# Substitutions in an antibody Fv against a cupin barrel protein

The target is the Cupin 2 conserved barrel domain protein of Methanosphaerula palustris.

Target sequence: MIYDTATSPYIRVMDNSLLCELIHPGKTQDDIKIRYRLAHVFVLKGESTLPRLLKNSAEVYYMIRGQGLMHIDEQADSIDAGQAVVIPAGSVQFISNTGEKDLEFLAIVDPMWDKADEICIPCNR

Starting heavy (HC) and light (LC) chain variable domains, each numbered sequentially: VH: QVQLKQSGPGLVQPGGSLSITCTVSGFSLTNYYVHWVRQSPGKGLEWLGVIEDDGDTDYNTPFTSRLSINKDNSKSQVFFKMNSLQSNDTAIYYCARGGSGNPLLLSYWGQGTLVTVSA VL: DIQMTQSPVILSVSPGERVSFSCRASQSIEEFLHWYQQRTNGSPRLLIKYVNILMSGIPSRFSGSGSGTDFTLSINSVESEDIADYYCQQTYEDHVTFGAGTKLELK

Modelled complex:
């Protein structure tokens, strides 16, 4: 099975990122044994994602291009291409694009992303 | 090592003014909200207002006419001023820092300042 | 503003007992409900966020439940260090409101 960003839409999602969902085991007819959701994500120059948490799923970002400031609960750390970050279940998180180009990364949600698991926090930081 | 350290008076005459300075360390006031909350017998915790990272303020409705919150980012200080105090303003006053993801969650608190309004 | 009503005003328990604290909102606040603990000589501290997510360092004997308008904080086996005032707080609206608190005391 090959999943391709060229044939899957990018959608501006609730956290203000541009997201292309490549693999979601619960949304495909294919019998895949993977339990996580894989998406390809952009955060445009000058933008940040909105704070959110997943109650029961962890999230992994793997940075492909650009520079960001990764916020997890009360900690913030810079993150660059080639680095990965684990966001534990229950942690409030958002990522800011601090670079001169669009921030590009893979986002893995394990177990697979479920709308009912997500709390989107409407407040500004 | 986030800390909020409070100063200010302990005794105010009726009709007088209250000033408390909250000095912060371990974070920048340009990145976080600072809230003020008081605690009096019978009322528990009462939110008074907030100064945002950009300096904008929002006050709880009963206090809008007599409350002023300001800050000096370079000195890491937040200034709380309240006028026209009466006996029912006797309380412990706290400054507290909002969270990075939810600025309305009060993750770190100052030690409190007991303020007594006496005749 | 959203009114937060806590009950009872006082809970008197023996060590080792299970205890529950009630918090009710005047309108739905979804899961934007948080709990604070305040010991008699201390400042409040955030105990539980978003109904049931324990803050780092909070013992697993604490738990939270509920959604919408009705919320519960529970301690499954009370210890002496748990003697404190407990407050609920909503962050659904920009003007934060707290409940009036419930005092936990030993019999």
């Amino acid at each position: 099975m090959i999943y391709d960003t060229a044939t899957s839409p990018y959608i501006r999602v609730m956290d203000n990122s541009l997201l292309c969902e490549l693999i979601h085991p619960g949304k495909t007819q294919d019998d895949i044994k993977i339990r996580y959701r894989l998406a390809h994500v952009f955060v445009l120059k000058g933008e940040s994602t909105l704070p959110r948490l997943l109650k029961n799923s962890a999230e992994v970002y793997y940075m492909i291009r650009g520079q960001g400031l990764m916020h997890i609960d009360e900690q913030a750390d810079s993150i660059d291409a080639g680095q990965a970050v684990v966001i534990p279940a229950g942690s409030v998180q958002f990522i800011s694009n601090t670079g001169e180009k669009d921030l590009e990364f893979l986002a893995i949600v394990d177990p697979m992303w479920d709308k009912a698991d997500e709390i989107c926090i409407p407040c500004n930081r | 090592q986030v800390q909020l350290k409070q100063s200010g008076p302990g005794l105010v005459q009726p009709g007088g003014s209250l000033s408390i300075t909250c000095t912060v360390s371990g974070f920048s006031l340009t990145n976080y909200y600072v809230h003020w909350v008081r605690q009096s017998p019978g009322k528990g915790l009462e939110w008074l207002g907030v100064i945002e990272d950009d300096g904008d303020t929002d006050y709880n409705t009963p206090f809008t006419s007599r409350l002023s919150i300001n800050k000096d980012n370079s000195k890491s200080q937040v200034f709380f001023k309240m006028n026209s105090l009466q006996s029912n303003d006797t309380a412990i006053y706290y400054c507290a820092r909002g969270g990075s993801g939810n600025p309305l969650l009060l993750s770190y608190w100052g030690q409190g300042t007991l303020v007594t309004v006496s005749a | 503003d959203i009114q937060m009503t806590q009950s009872p005003v006082i809970l008197s328990v023996s060590p080792g007992e299970r205890v529950s604290f009630s918090c009710r909102a005047s309108q739905s606040i979804e899961e934007f409900l948080h709990w604070y603990q305040q010991r008699t000589n201390g400042s409040p501290r955030l105990l539980i966020k978003y109904v049931n997510i324990l803050m780092s360092g909070i013992p697993s004997r604490f738990s939270g439940s509920g959604s919408g308008t009705d919320f519960t904080l529970s301690i499954n086996s009370v210890e002496s260090e748990d003697i404190a005032d407990y407050y609920c707080q909503q962050t659904y609206e920009d003007h934060v409101t707290f409940g009036a608190g419930t005092k936990l005391e030993l019999k």

All structures and verdicts on binding here come from computation, not measurement.

## HC Y108N + LC E31W + LC F32V

This variant shrinks an aromatic residue in CDR-H3 and another in CDR-L1, and trades a CDR-L1 acid for tryptophan. The parent, our best design so far, is the starting Fv. It has no reliable pose, so we cannot say what these residues touch. Does the variant enhance binding?

No, it is predicted to reduce binding. Its pose is also uncertain, and the blame cannot be divided among the substitutions. We keep the parent.

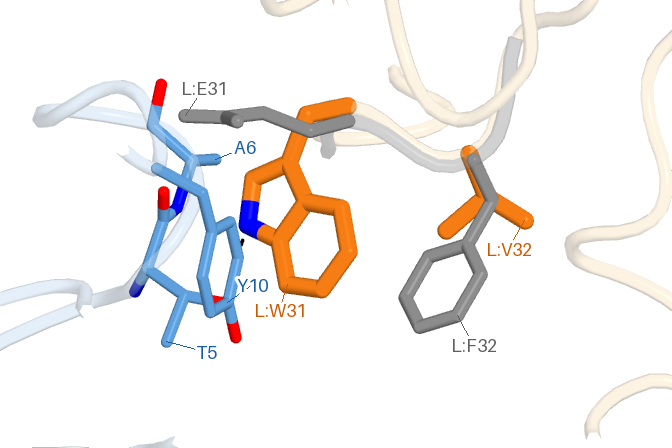
LC E31W + LC F32V near target T5, A6 and Y10, with the old binder laid onto the new pose; old side chains are gray, new ones orange and target residues blue. Only one of the repeated predictions is pictured each time, with dashes for its possible hydrogen bonds; the text follows the consensus of the predictions, so the two can differ.

## HC G101R

HC G101, in CDR-H3, has no known partner, and arginine gives it a long, positive side chain. Should we worry about binding?

Yes, binding is predicted to worsen. Losing glycine may restrict the loop's shape, but without a dependable pose that is only a guess.

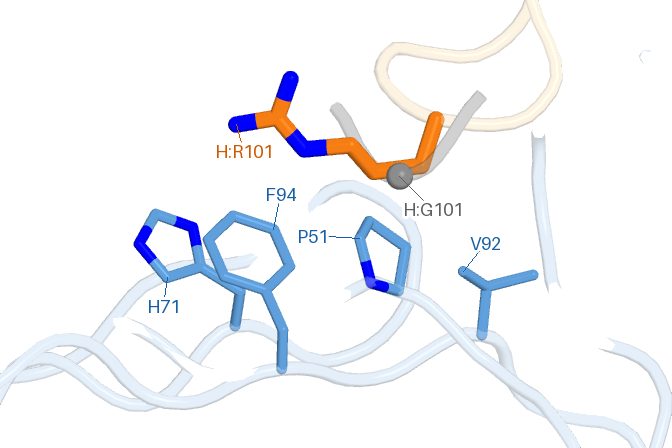
HC G101R with target P51, H71, V92 and F94.

## LC I53V

Valine shortens this CDR-L2 isoleucine, whose contacts are undefined, by one carbon. What should we expect relative to the parent?

Binding is likely impaired. Even a conservative substitution can carry a cost, though the placement of the Fv is too uncertain to show why.

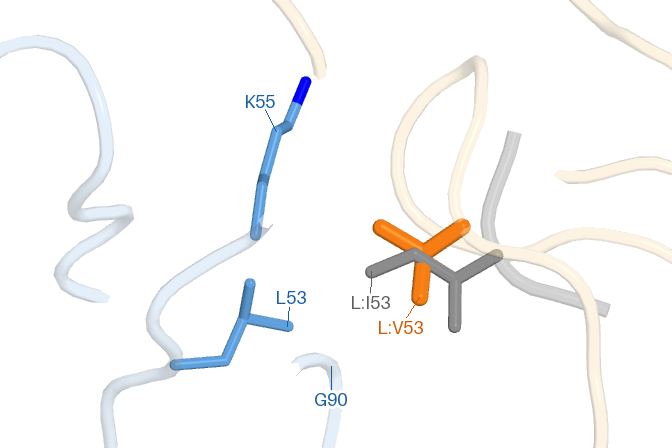
LC I53V with target L53, K55 and G90.

## HC G99V + HC G101D + LC T91D

Two CDR-H3 glycines gain side chains, and both that loop and CDR-L3 gain an acid. None of the old residues has an assignable contact. Is predicted binding lower or higher?

Lower. The model settles on no pose, so we cannot separate the effect of charge from that of lost flexibility.

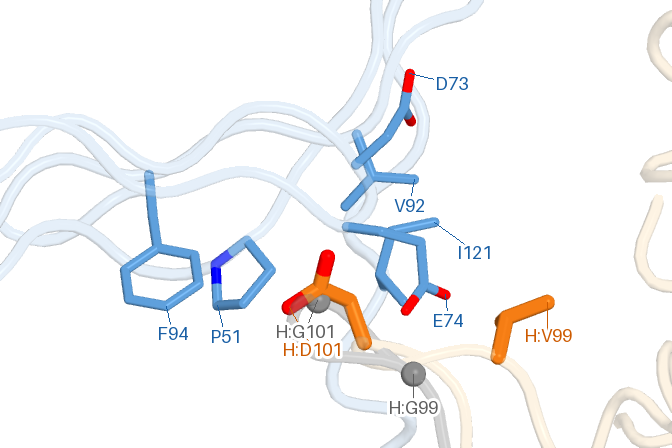
HC G101D + HC G99V with target P51, D73, E74, V92, F94 and I121.

## LC I53G

Here the CDR-L2 isoleucine, still without a known partner, loses its whole side chain. What does that do to the strength of the complex?

It weakens the modelled complex, again with no trustworthy pose. Since valine also falls short, the full bulk of isoleucine may be useful here.

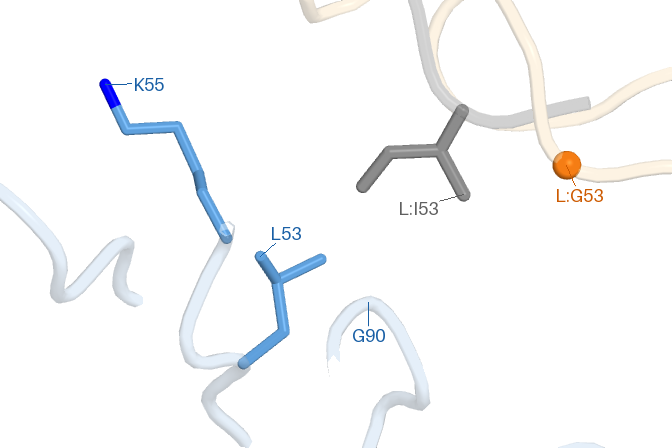
LC I53G with target L53, K55 and G90.

## HC S100Y + HC Y108K + LC I53E

CDR-H3 gains a ring at one position and swaps a ring for a positive charge at another, while CDR-L2 takes an acid. The old contacts are unknown. Does the variant gain or lose affinity?

It loses predicted affinity. That fits the other losses at LC I53, but the pose is unresolved and either HC substitution could be responsible.

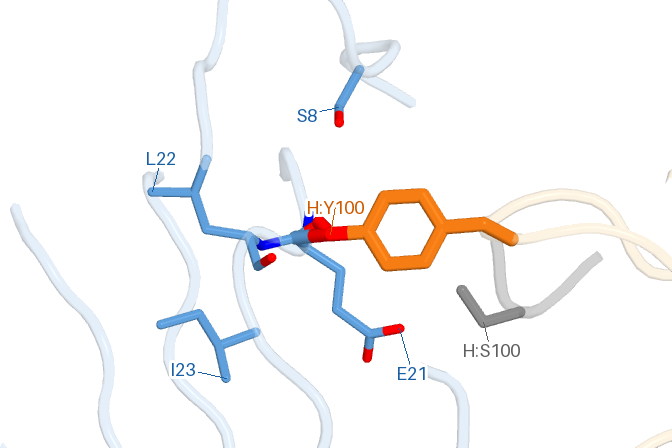
HC S100Y near target S8, E21, L22 and I23, with the old binder laid onto the new pose.

## HC G101Y

Tyrosine puts a large, uncharged ring on a CDR-H3 glycine that we cannot yet place against the target. Does it enhance binding?

No, predicted binding falls, and no reliable contacts emerge. Arginine also loses here, so adding bulk is apparently not enough.

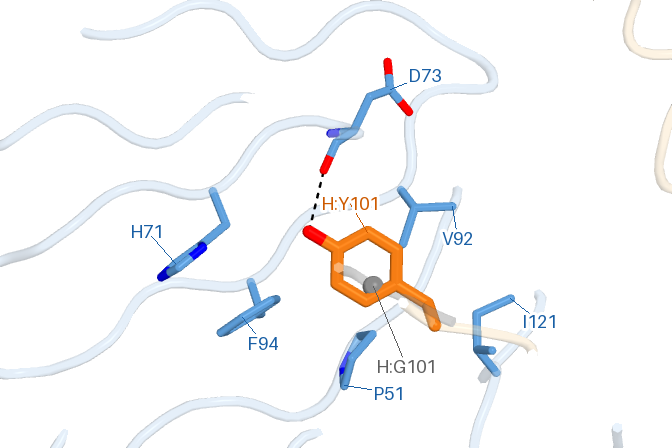
HC G101Y with target P51, H71, D73, V92, F94 and I121.

## HC G98I + HC Y108N

These substitutions sit near opposite ends of CDR-H3, adding a branched hydrophobic group and removing a ring. Neither old residue has a defined contact. Is there cause for concern?

Yes, binding is expected to worsen, and the pose stays doubtful. Every variant replacing HC Y108 loses, but none changes it alone.

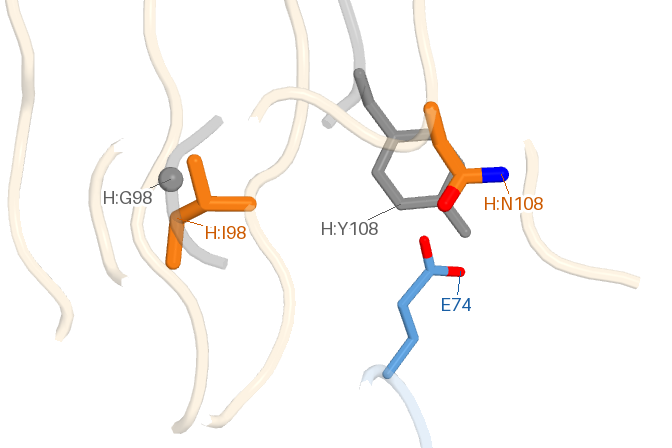
HC Y108N + HC G98I with target E74.

## HC G98R

The same CDR-H3 glycine, with no established partner, now becomes arginine on its own. How should this compare with the parent?

Binding is likely impaired, with no firm pose to explain it. Isoleucine also appears in a losing variant, so this position may prefer glycine. The starting Fv remains the parent.

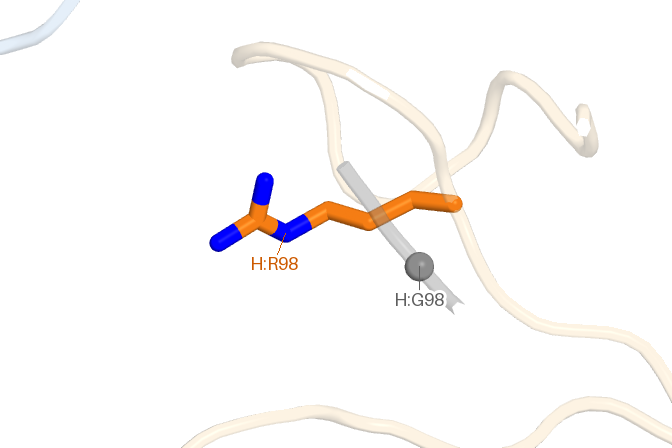
HC G98R, with no target residue close enough to be drawn.

## HC Y33D + HC G101L + HC S107K

CDR-H1 exchanges a ring for an acid, and CDR-H3 gains a leucine and a lysine. The parent offers no dependable contacts for these positions. Is predicted binding lower or higher?

Higher, and the Fv now takes a defined pose. HC L101 rests against target D73, V92 and F94, while HC D33 and HC K107 make no consistent contact. Covering the hydrophobic valine and phenylalanine could help, but the other substitutions may shape the loops, so leucine cannot claim the credit. All three go into the new parent.

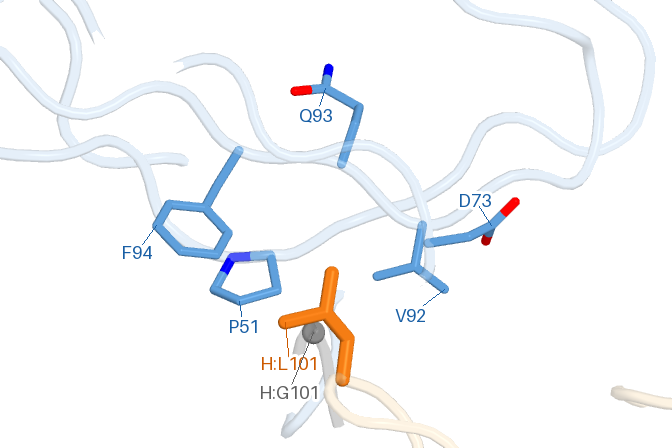
HC G101L with target P51, D73, V92, Q93 and F94.

## HC N102D

HC N102, in CDR-H3, only grazes target V92 and I121. Aspartate keeps its size and adds a negative charge. What does this do to the strength of the complex?

It greatly strengthens the modelled complex. HC D102 grazes the same residues, and the only added contact is HC S100 lying against target E74. These contacts hardly explain so large a gain; perhaps aspartate steadies the loop in a useful shape. This variant becomes the parent.

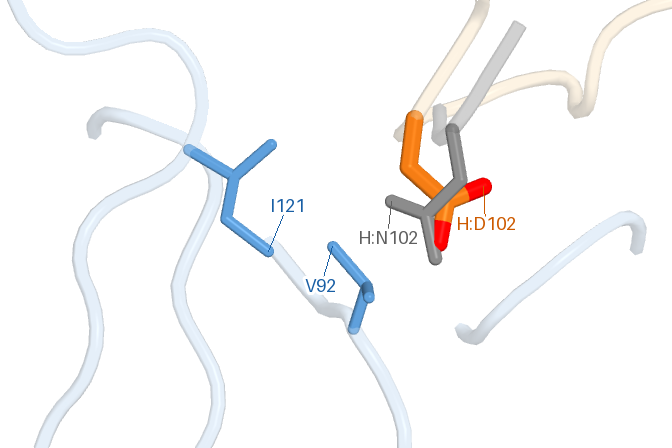
HC N102D with target V92 and I121.

## HC R97L + LC I53P

HC R97, at the base of CDR-H3, forms a salt bridge with target E74. LC I53 sits against target L53, K55 and G90. With leucine and proline in their places, does the variant gain or lose affinity?

It loses a great deal of predicted affinity. HC L97 has no steady contact, and LC P53 keeps target K55 and G90 but loses L53. The hydrogen bonds from LC Y50 and LC N52 to target K55 also vanish.

Around target E74, HC F27 replaces HC S100 as a packing partner and the like-charged HC D102 comes close, while HC S100 hydrogen bonds to the backbone of target D73. Target E74 probably misses its counter-charge, and proline may distort CDR-L2, but we cannot apportion the loss. The parent stays.

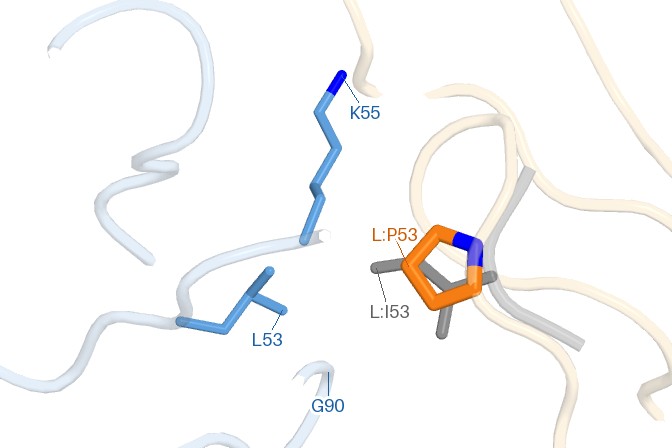
LC I53P with target L53, K55 and G90.

## HC Y32L + HC S100D + LC Y92R

HC Y32 in CDR-H1 and HC S100 in CDR-H3 both lie against target E74, while LC Y92 in CDR-L3 has no steady partner. Do leucine, aspartate and arginine enhance binding?

No, they are predicted to reduce it. HC L32 loses the contact, and LC R92 finds none. HC D100 touches target E74 and makes a backbone hydrogen bond with it, but also brings two negative charges together. Repulsion and the missing ring plausibly outweigh that bond and a new contact between HC L104 and target R125. We keep the parent.

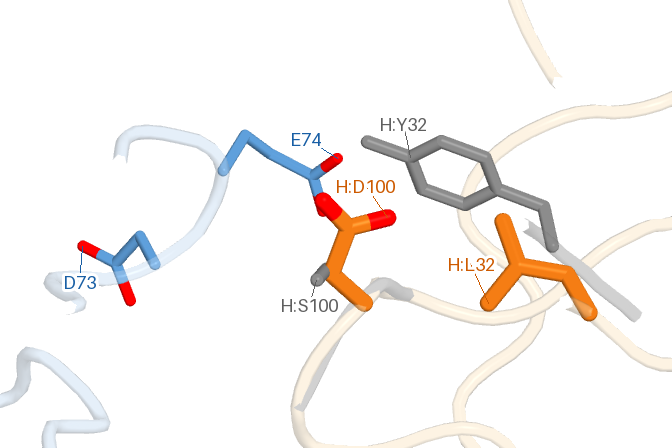
HC S100D + HC Y32L with target D73 and E74.

## HC S100A + HC L101G

In the parent, HC S100 touches target E74, and HC L101 spans target D73, V92, Q93 and F94. This variant removes the serine's hydroxyl and restores the original glycine. Should we fear for binding?

No, it is predicted to improve. HC A100 makes a backbone hydrogen bond to target E74, as aspartate does, but without the charge. HC G101 only brushes target P51, V92, F94 and I121. Elsewhere, LC K49 gains a salt bridge with target D73, and HC D102 settles against target I121, though it also nears the negative E74.

Smaller residues may let the loop seat more closely, but neither substitution is tested alone. Leucine is evidently not needed to hold the pose in this background. Both substitutions are carried forward.

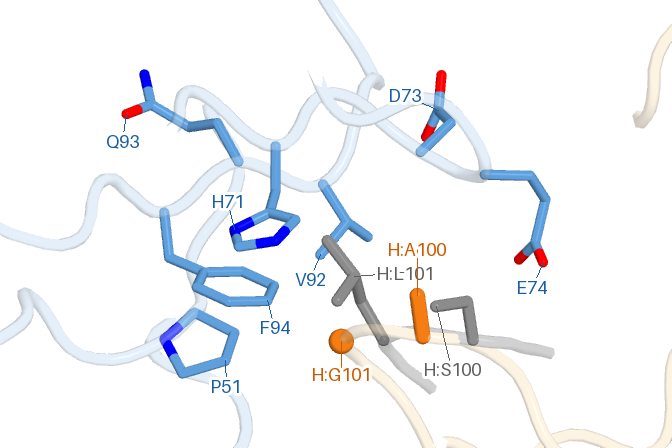
HC L101G + HC S100A with target P51, H71, D73, E74, V92, Q93 and F94.

## HC Y33D + HC S100A + HC N102D + HC S107K

These net substitutions make the best design overall, which has a confidently modelled interface and is predicted to bind far better than the starting Fv.

Final sequence: VH: QVQLKQSGPGLVQPGGSLSITCTVSGFSLTNYDVHWVRQSPGKGLEWLGVIEDDGDTDYNTPFTSRLSINKDNSKSQVFFKMNSLQSNDTAIYYCARGGAGDPLLLKYWGQGTLVTVSA VL: DIQMTQSPVILSVSPGERVSFSCRASQSIEEFLHWYQQRTNGSPRLLIKYVNILMSGIPSRFSGSGSGTDFTLSINSVESEDIADYYCQQTYEDHVTFGAGTKLELK

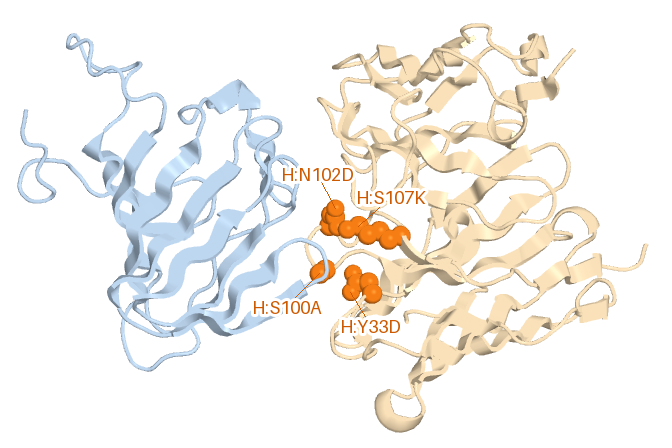
The whole final complex, with the target pale blue, the binder pale orange and side chains that differ from the start as orange spheres.

What does this target want from a binder? The predictions favor positive charges facing its acidic loop. In the final model, HC R97 and HC K107 form salt bridges with target E74, and the framework residue LC K49 pairs with target D73 and hydrogen bonds to the backbone of target G90. In CDR-H3 they favor the small pair HC A100 and HC G101, followed by HC D102, which brings a large predicted gain by itself for reasons that remain unclear.

The unchanged LC supplies the aromatic and hydrophobic packing. LC F32 and LC Y50 cover target I119 and I121, LC Y50 and LC I53 meet target L53 on its strand, and LC Y92 lies against target R125. Target K55 takes an acid, LC E31, along with hydrogen bonds from LC N52 and the backbone of LC Y50.

The predictions argue against shortening LC I53, and against arginine at HC 98 or arginine or tyrosine at HC 101, though those comparisons lack a reliable pose. From combined substitutions, they also suggest avoiding proline at LC 53, an acid at HC 100, and the loss of HC R97 or HC Y32 beside target E74.